# Substitutions in a minibinder against a Halomonas thioesterase domain-containing protein

Target, a thioesterase domain-containing protein from Halomonas: MSNPFIELVGAELVEQLPGQCLWRLDRRECHGNPHGSLHGGVISTLLDVACAYSGAIPLVPLKAVEANQRPATLSLTLQFLAKAKGNSFVAKGRRTGGGKRIFFAEAQLFSDDGTLVAMAMGSFCMQQADGLHATGEPANFDSI

Starting binder: PNYLFEFARARTSEERAGTARRLIARIEAEEAEGVSPRDQRELAFLRSFLQAVLDNIERQANQ

Predicted structure:
């Protein structure tokens, strides 16, 4: 699954399991200010993908080729808890509820100095690769 | 969080499994020494995540 913006930011998916995922970011100069803190948009991107990819593995098997589309974000609420200093960051996502079409997830972002930098909660809509909903029903929204 | 960063360095399934086993053993040792209730919950979550990684690798190997 490719996403040009995620590739531009430089975030890497480390592990994706049913209901969980882990992302990593190695800091680049473009990510932050001179004081070593990440831009809020970079933080938001990491938390968004950590939430979305924590629920992206379907409960029902899909065709092997089409199972990997990113869910559409319906809502995302963030708490910026501390300055994001450090050279590397991980975002851990966890599905917290929902069903086959809509799921809820949360994520935490950690700096390599051990700091919990931020956390998020959100809601997401499953999408299908061939114009059908993940449950086999026709899609009701445009893809983001 | 140091455990998540150490796990994140592994690239192959074999490296992931080896790292996960090592980290679970360290977490179990920390739990046995006694930790605060909050730290216990965080370590338990991390241990569960790492165990799920091992289970998934084993499941794929048995297919």
């Amino acid at each position: 699954m490719s996403n040009p913006f995620i590739e531009l930011v430089g975030a890497e998916l480390v592990e994706q399991l049913p209901g969980q995922c882990l992302w990593r970011l190695d800091r680049r100069e473009c990510h932050g200010n001179p004081h070593g803190s990440l831009h809020g948009g970079v933080i938001s991107t990491l938390l968004d993908v950590a939430c979305a990819y924590s629920g992206a593995i379907p409960l029902v098997p899909l065709k092997a080729v089409e199972a990997n589309q990113r869910p559409a974000t319906l809502s995302l609420t963030l708490q910026f808890l501390a300055k994001a200093k450090g050279n590397s960051f991980v975002a851990k996502g966890r599905r917290t509820g929902g069903g086959k079409r809509i799921f809820f997830a949360e994520a935490q972002l950690f700096s390599d100095d051990g700091t919990l930098v931020a956390m998020a909660m959100g809601s997401f809509c499953m999408q299908q690769a061939d114009g059908l909903h993940a449950t086999g029903e026709p899609a009701n929204f445009d893809s983001i | 969080p140091n455990y998540l960063f150490e796990f994140a360095r592994a690239r192959t399934s074999e490296e992931r499994a080896g790292t996960a086993r090592r980290l679970i053993a360290r977490i179990e040792a920390e739990e046995a020494e006694g930790v605060s209730p909050r730290d216990q919950r965080e370590l338990a979550f991390l241990r569960s995540f790492l165990q799920a990684v091992l289970d998934n690798i084993e499941r794929q190997a048995n297919q």

All structures and outcomes here come from computational prediction and interface scoring, not measurement.

## Design 1. P1F, R9A, R16H, N56S

P1F, R9A, R16H and N56S come out behind the starting binder in the prediction. Originally, P1 rests on target F110 and G114, R9 grazes R24, N56 meets L17, and R16 bonds to E15 and the V14 backbone. The variant cannot be placed reliably, possibly because mostly neutral histidine replaces that E15 salt bridge poorly.

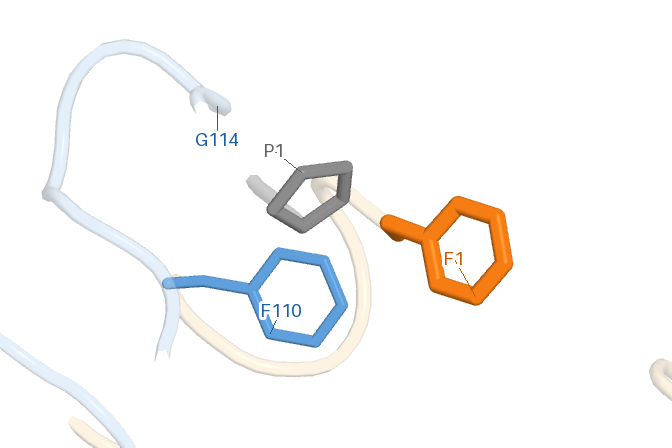
P1F near target F110 and G114, with the old side chain gray, the new one orange and target residues blue. These views use one predicted model apiece and draw its polar contacts as dashes; the text follows the consensus of the predictions, so the two can differ.

## Design 2. L4F, A52D

The pair L4F and A52D is computed to be unfavorable, and its binding mode is uncertain. In helix 1, L4 nestles against target L22, K92 and F110, where a ring may be too bulky. In helix 3, aspartate could bring an unwelcome charge near target L17, which A52 only brushes.

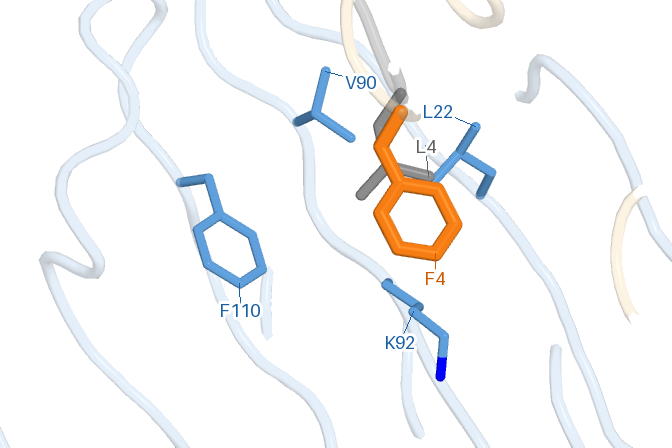
L4F with target L22, V90, K92 and F110.

## Design 3. R9E, F49N

With R9E and F49N, the binder underperforms in silico. R9 is marginal to the interface, whereas F49 in helix 3 covers target E15, L17, Q20 and K92. No dependable complex emerges, plausibly because small, polar asparagine cannot replace the ring's nonpolar surface.

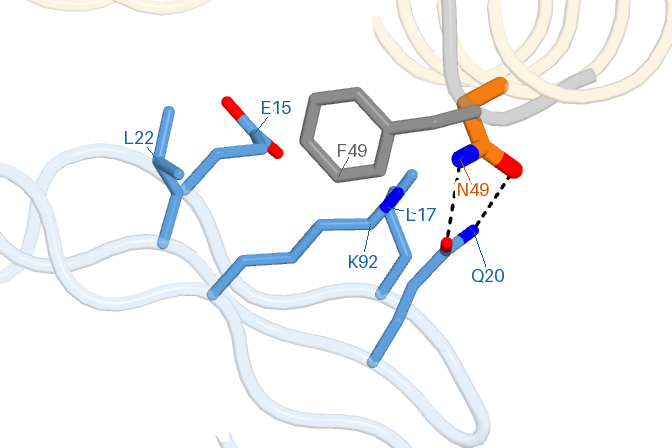
F49N with target E15, L17, Q20, L22 and K92.

## Design 4. N2F, F7L

N2F and F7L are far superior by the score, and both enter the running best. Where N2 skims target D112, F2 lies against D113 and G114, while L7 touches V14 and L22 more lightly than F7. Binder A8 gains packing on R24 and N56 hydrogen-bonds to E15, which F49 leaves. Added loop contact or relieved crowding could explain the gain.

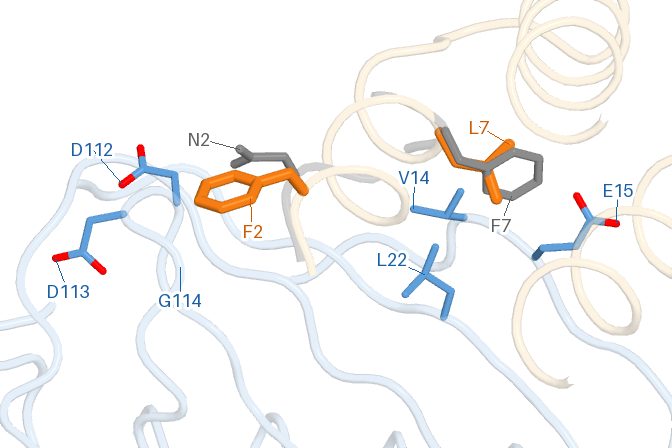
F7L and N2F with target V14, E15, L22, D112, D113 and G114.

## Design 5. R16K, F49Y

The R16K, F49Y variant is predicted to bind more weakly than the running best. In helix 2, K16 keeps the target E15 salt bridge and V14 backbone hydrogen bond but loses packing against V14. Y49 meets the same residues as F49. Either lysine's smaller head group or an unpaired tyrosine hydroxyl might be responsible.

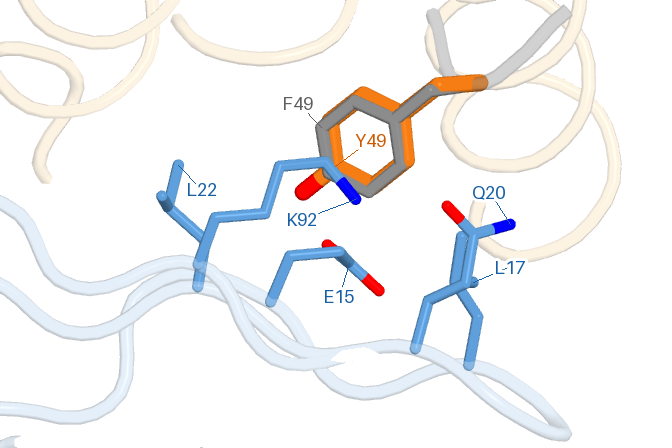
F49Y with target E15, L17, Q20, L22 and K92.

## Design 6. P1S, F5V

Together, P1S and F5V come out ahead in the prediction and are carried forward. S1 retains target F110 and adds a backbone-to-backbone hydrogen bond with G114. V5 touches only D112, whereas F5 also reaches S88, F89, V90, F110 and S111. Binder L7 settles on L22, A8 trades R24 packing for V90, and R16 packs against E15, although N56 loses its hydrogen bond. Smaller residues may let helix 1 seat better.

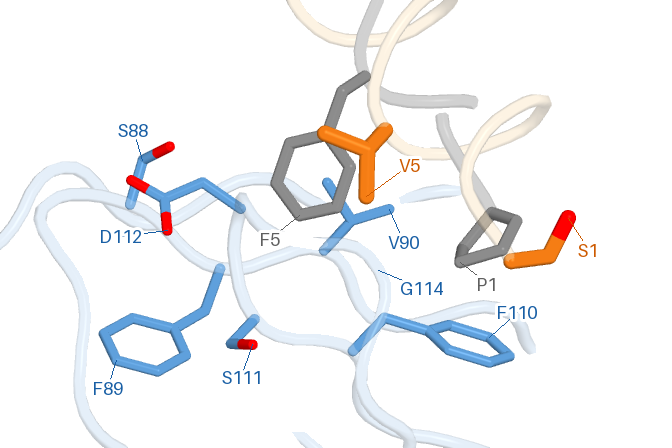
F5V and P1S with target S88, F89, V90, F110, S111, D112 and G114.

## Design 7. S1P, A10P, R16Q, E30T

S1P, A10P, R16Q and E30T are computed to be strongly unfavorable, leaving no trustworthy pose. Neutral glutamine cannot reproduce the salt bridge from R16 to target E15. Proline may also disturb S1's bond to G114 or reshape the binder loop near R24, so the cause is unresolved.

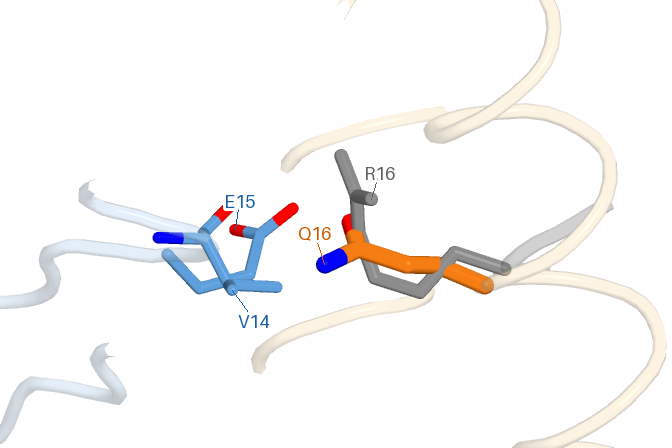
R16Q, overlaid on the earlier design's pose, with target V14 and E15.

## Design 8. E30R, E33R

E30R and E33R are about level with the running best by the score and are not retained. Neither helix 2 position makes lasting target contact before or after, which probably explains why reversing both charges matters so little.

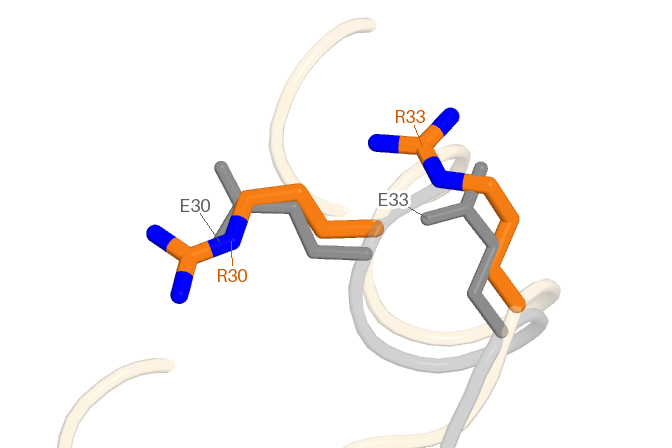
E30R and E33R, with no target residue near enough to draw.

## Design 9. A8F, R11S

Combining A8F with R11S leaves the binder far behind in the prediction, without a settled placement. A8 sits against target V90 and hydrogen-bonds through its backbone to R24, so a ring may not fit. Loop residue R11 lies along R24 despite their like charges and forms a salt bridge with D26, which serine cannot do.

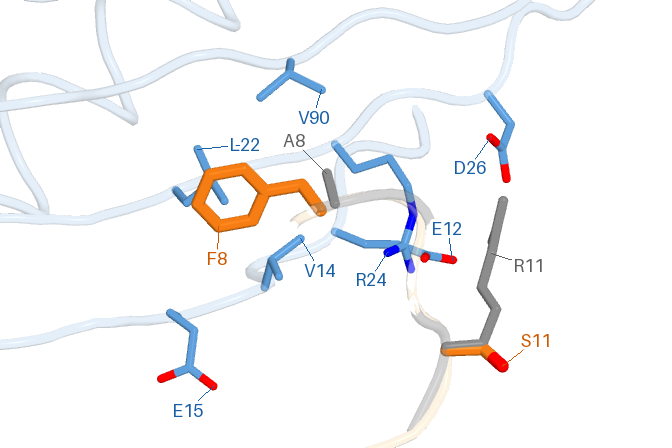
A8F and R11S, overlaid on the earlier design's pose, with target E12, V14, E15, L22, R24, D26 and V90.

## Design 10. V5D, R16M

Much weaker binding is predicted for V5D with R16M. V5 touches target D112, which would likely repel an aspartate, and methionine lacks the charge that pairs R16 with E15. The complex is too uncertain to confirm either explanation.

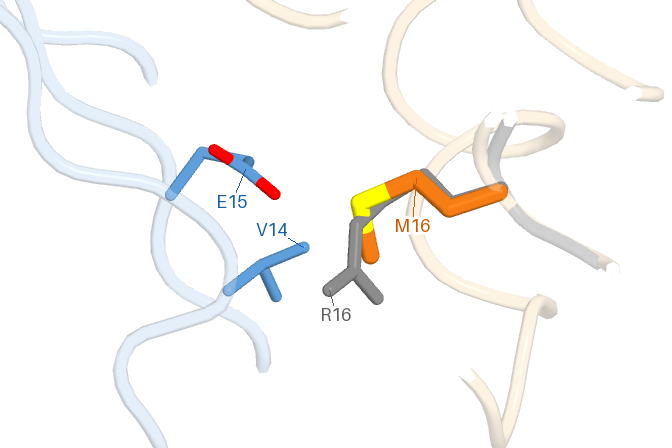
R16M, overlaid on the earlier design's pose, with target V14 and E15.

## Design 11. F2Y, V5H, F49T, I57K

F2Y, V5H, F49T and I57K underperform markedly in silico. New hydrogen bonds link Y2 to the target D113 backbone, H5 to the S88 and D112 backbones, and T49 to Q20 and K92. However, position 49 loses L17 and L22, L4 leaves L22, A8 leaves V90, and K57 drops a faint E15 contact. The polar gains apparently cannot offset the lost nonpolar packing.

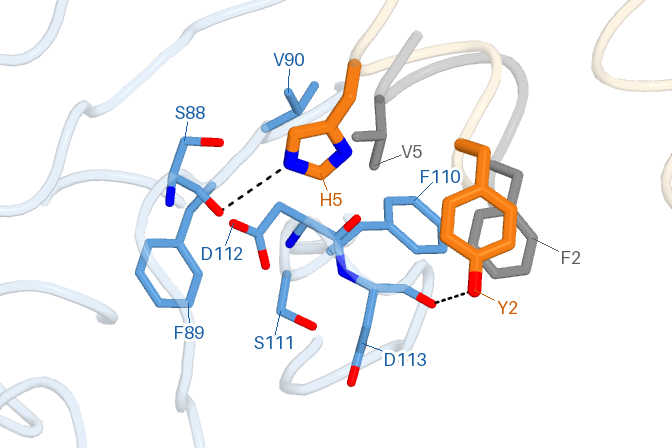
V5H and F2Y with target S88, F89, V90, F110, S111, D112 and D113.

## Design 12. L4T, R11M, V53K, N56A

The set L4T, R11M, V53K and N56A is far inferior by the score and gives no clear binding mode. It alters L4's packing around target L22, R11's salt bridge to D26, and the helix 3 contacts of V53 with E15 and N56 with L17. Any of these could contribute.

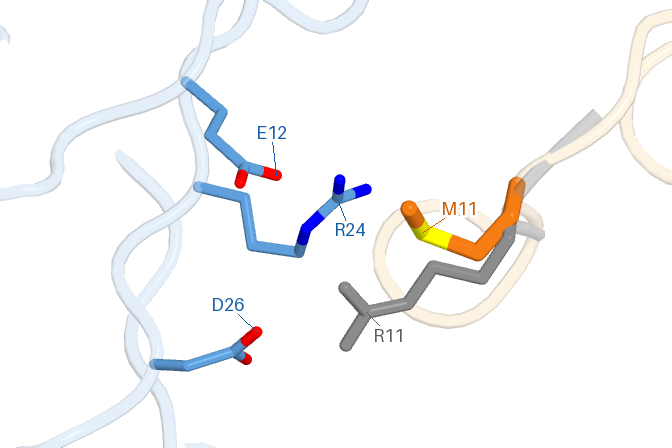
R11M, overlaid on the earlier design's pose, with target E12, R24 and D26.

## Design 13. S1M, E30V

S1M with E30V comes out well behind in the prediction. M1 still touches target F110 but lacks serine's backbone hydrogen bond to G114. Position 30 stays clear of the target, although β-branched valine could destabilize helix 2.

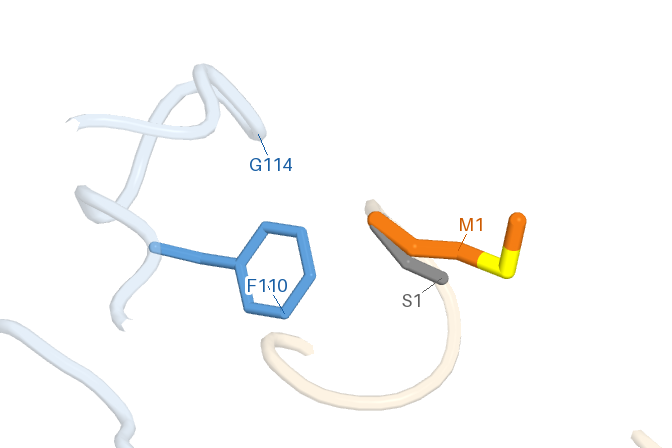
S1M with target F110 and G114.

## Design 14. F2A, S13P, E30R, F45S

F2A, S13P, E30R and F45S are computed to be favorable, and all join the running best. A2 gives up F2's packing on target D113 and only grazes G114; the other three positions have no persistent contact before or after. Binder N56 regains its hydrogen bond to E15, and I57 packs there too. Helix 3 may shift indirectly, but the contacts do not reveal which substitution helps.

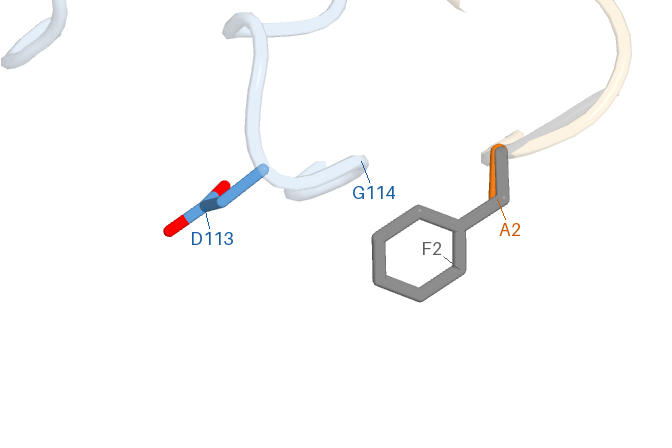
F2A with target D113 and G114.

## Design 15. R11Y, R16S, F49M, N56D

A binder carrying R11Y, R16S, F49M and N56D is predicted to bind much more weakly and cannot be positioned with confidence. It loses the arginines paired with target D26 and E15, along with the ring covering L17. Aspartate may also repel E15, to which N56 hydrogen-bonds.

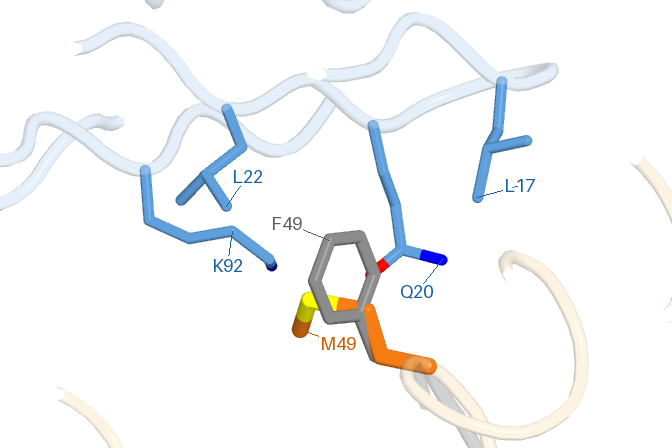
F49M, overlaid on the earlier design's pose, with target L17, Q20, L22 and K92.

## Design 16. L4K, A52G

L4K and A52G prove highly unfavorable in the computation, with no reliable pose. Lysine would bring positive charge to leucine's site among target L22, F110 and the like-charged K92. A52 hardly reaches L17, but glycine could loosen helix 3.

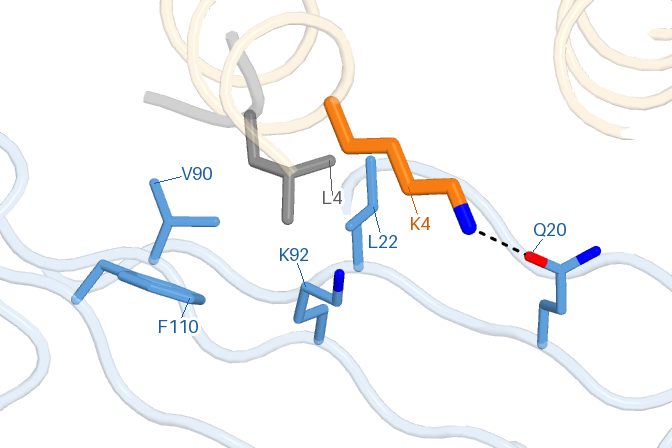
L4K with target Q20, L22, V90, K92 and F110.

## Design 17. L4M, F49W

By the score, L4M with F49W is much inferior. M4 keeps target L22 and K92 but loses F110. W49 hydrogen-bonds to Q20 in place of F49's packing on L17, Q20 and K92, and binder L7 leaves L22. Shape seems to matter here beyond hydrophobicity alone.

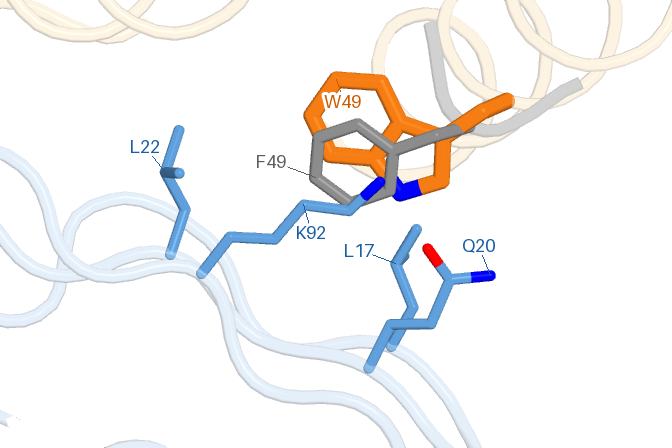
F49W with target L17, Q20, L22 and K92.

## Design 18. S1I, A52Q

S1I and A52Q underperform substantially in silico. I1 loses serine's contact with target F110, while Q52 merely brushes L17 and Q20. Binder A10 gains a backbone hydrogen bond to R24, but L4 slips off L22, suggesting that helix 1 is displaced.

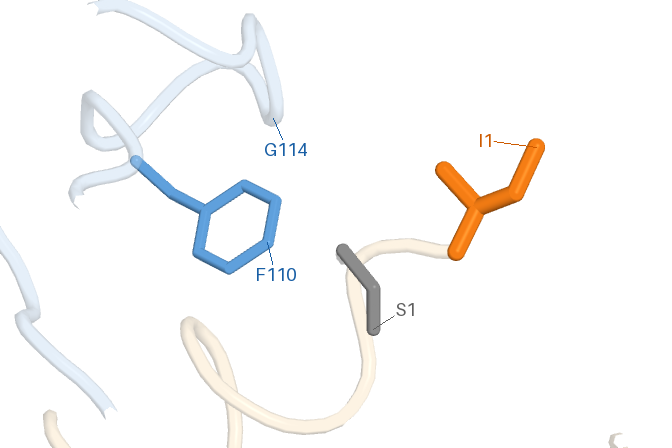
S1I with target F110 and G114.

## Overall best and target preferences

Design 14 is the overall best, far ahead of the start in the prediction and with a confidently modelled interface. It carries P1S, N2A, F5V, F7L, S13P, E30R and F45S.

Final binder: SAYLVELARARTPEERAGTARRLIARIEAREAEGVSPRDQRELASLRSFLQAVLDNIERQANQ

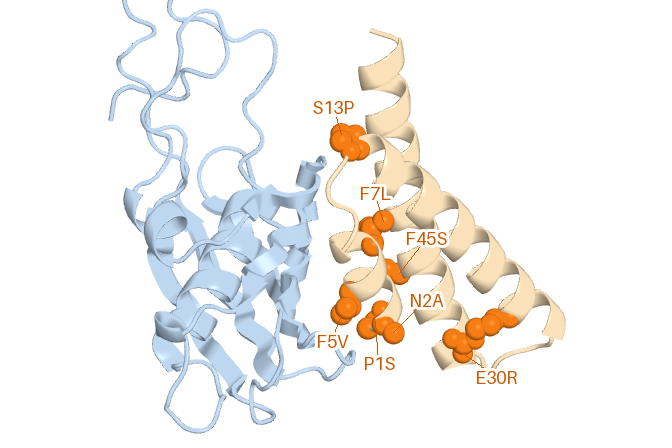
The final complex, with the target pale blue, the binder pale orange and side chains that differ from the start as orange spheres.

Because substitutions are always tested together, preferences at single positions are inferences. The predictions favor closely fitted nonpolar side chains over the target's strands: binder L4 against L22, K92 and F110, L7 against L22, A8 against V90, and F49 against L17, Q20 and K92. They also favor compact residues near the binder's N-terminus, with S1 on target F110 and V5 on D112.

For the target's acidic residues, the predictions favor arginine, with binder R11 pairing with D26 and R16 with E15. Binder V53, N56 and I57 also gather around E15, with asparagine supplying a hydrogen bond. Every design replacing L4, R11, R16 or F49 falls behind, even with similar side chains. The predictions also argue against bulky residues at binder positions 1 and 8, acids facing target E15 or D112, and trading nonpolar packing for extra hydrogen bonds.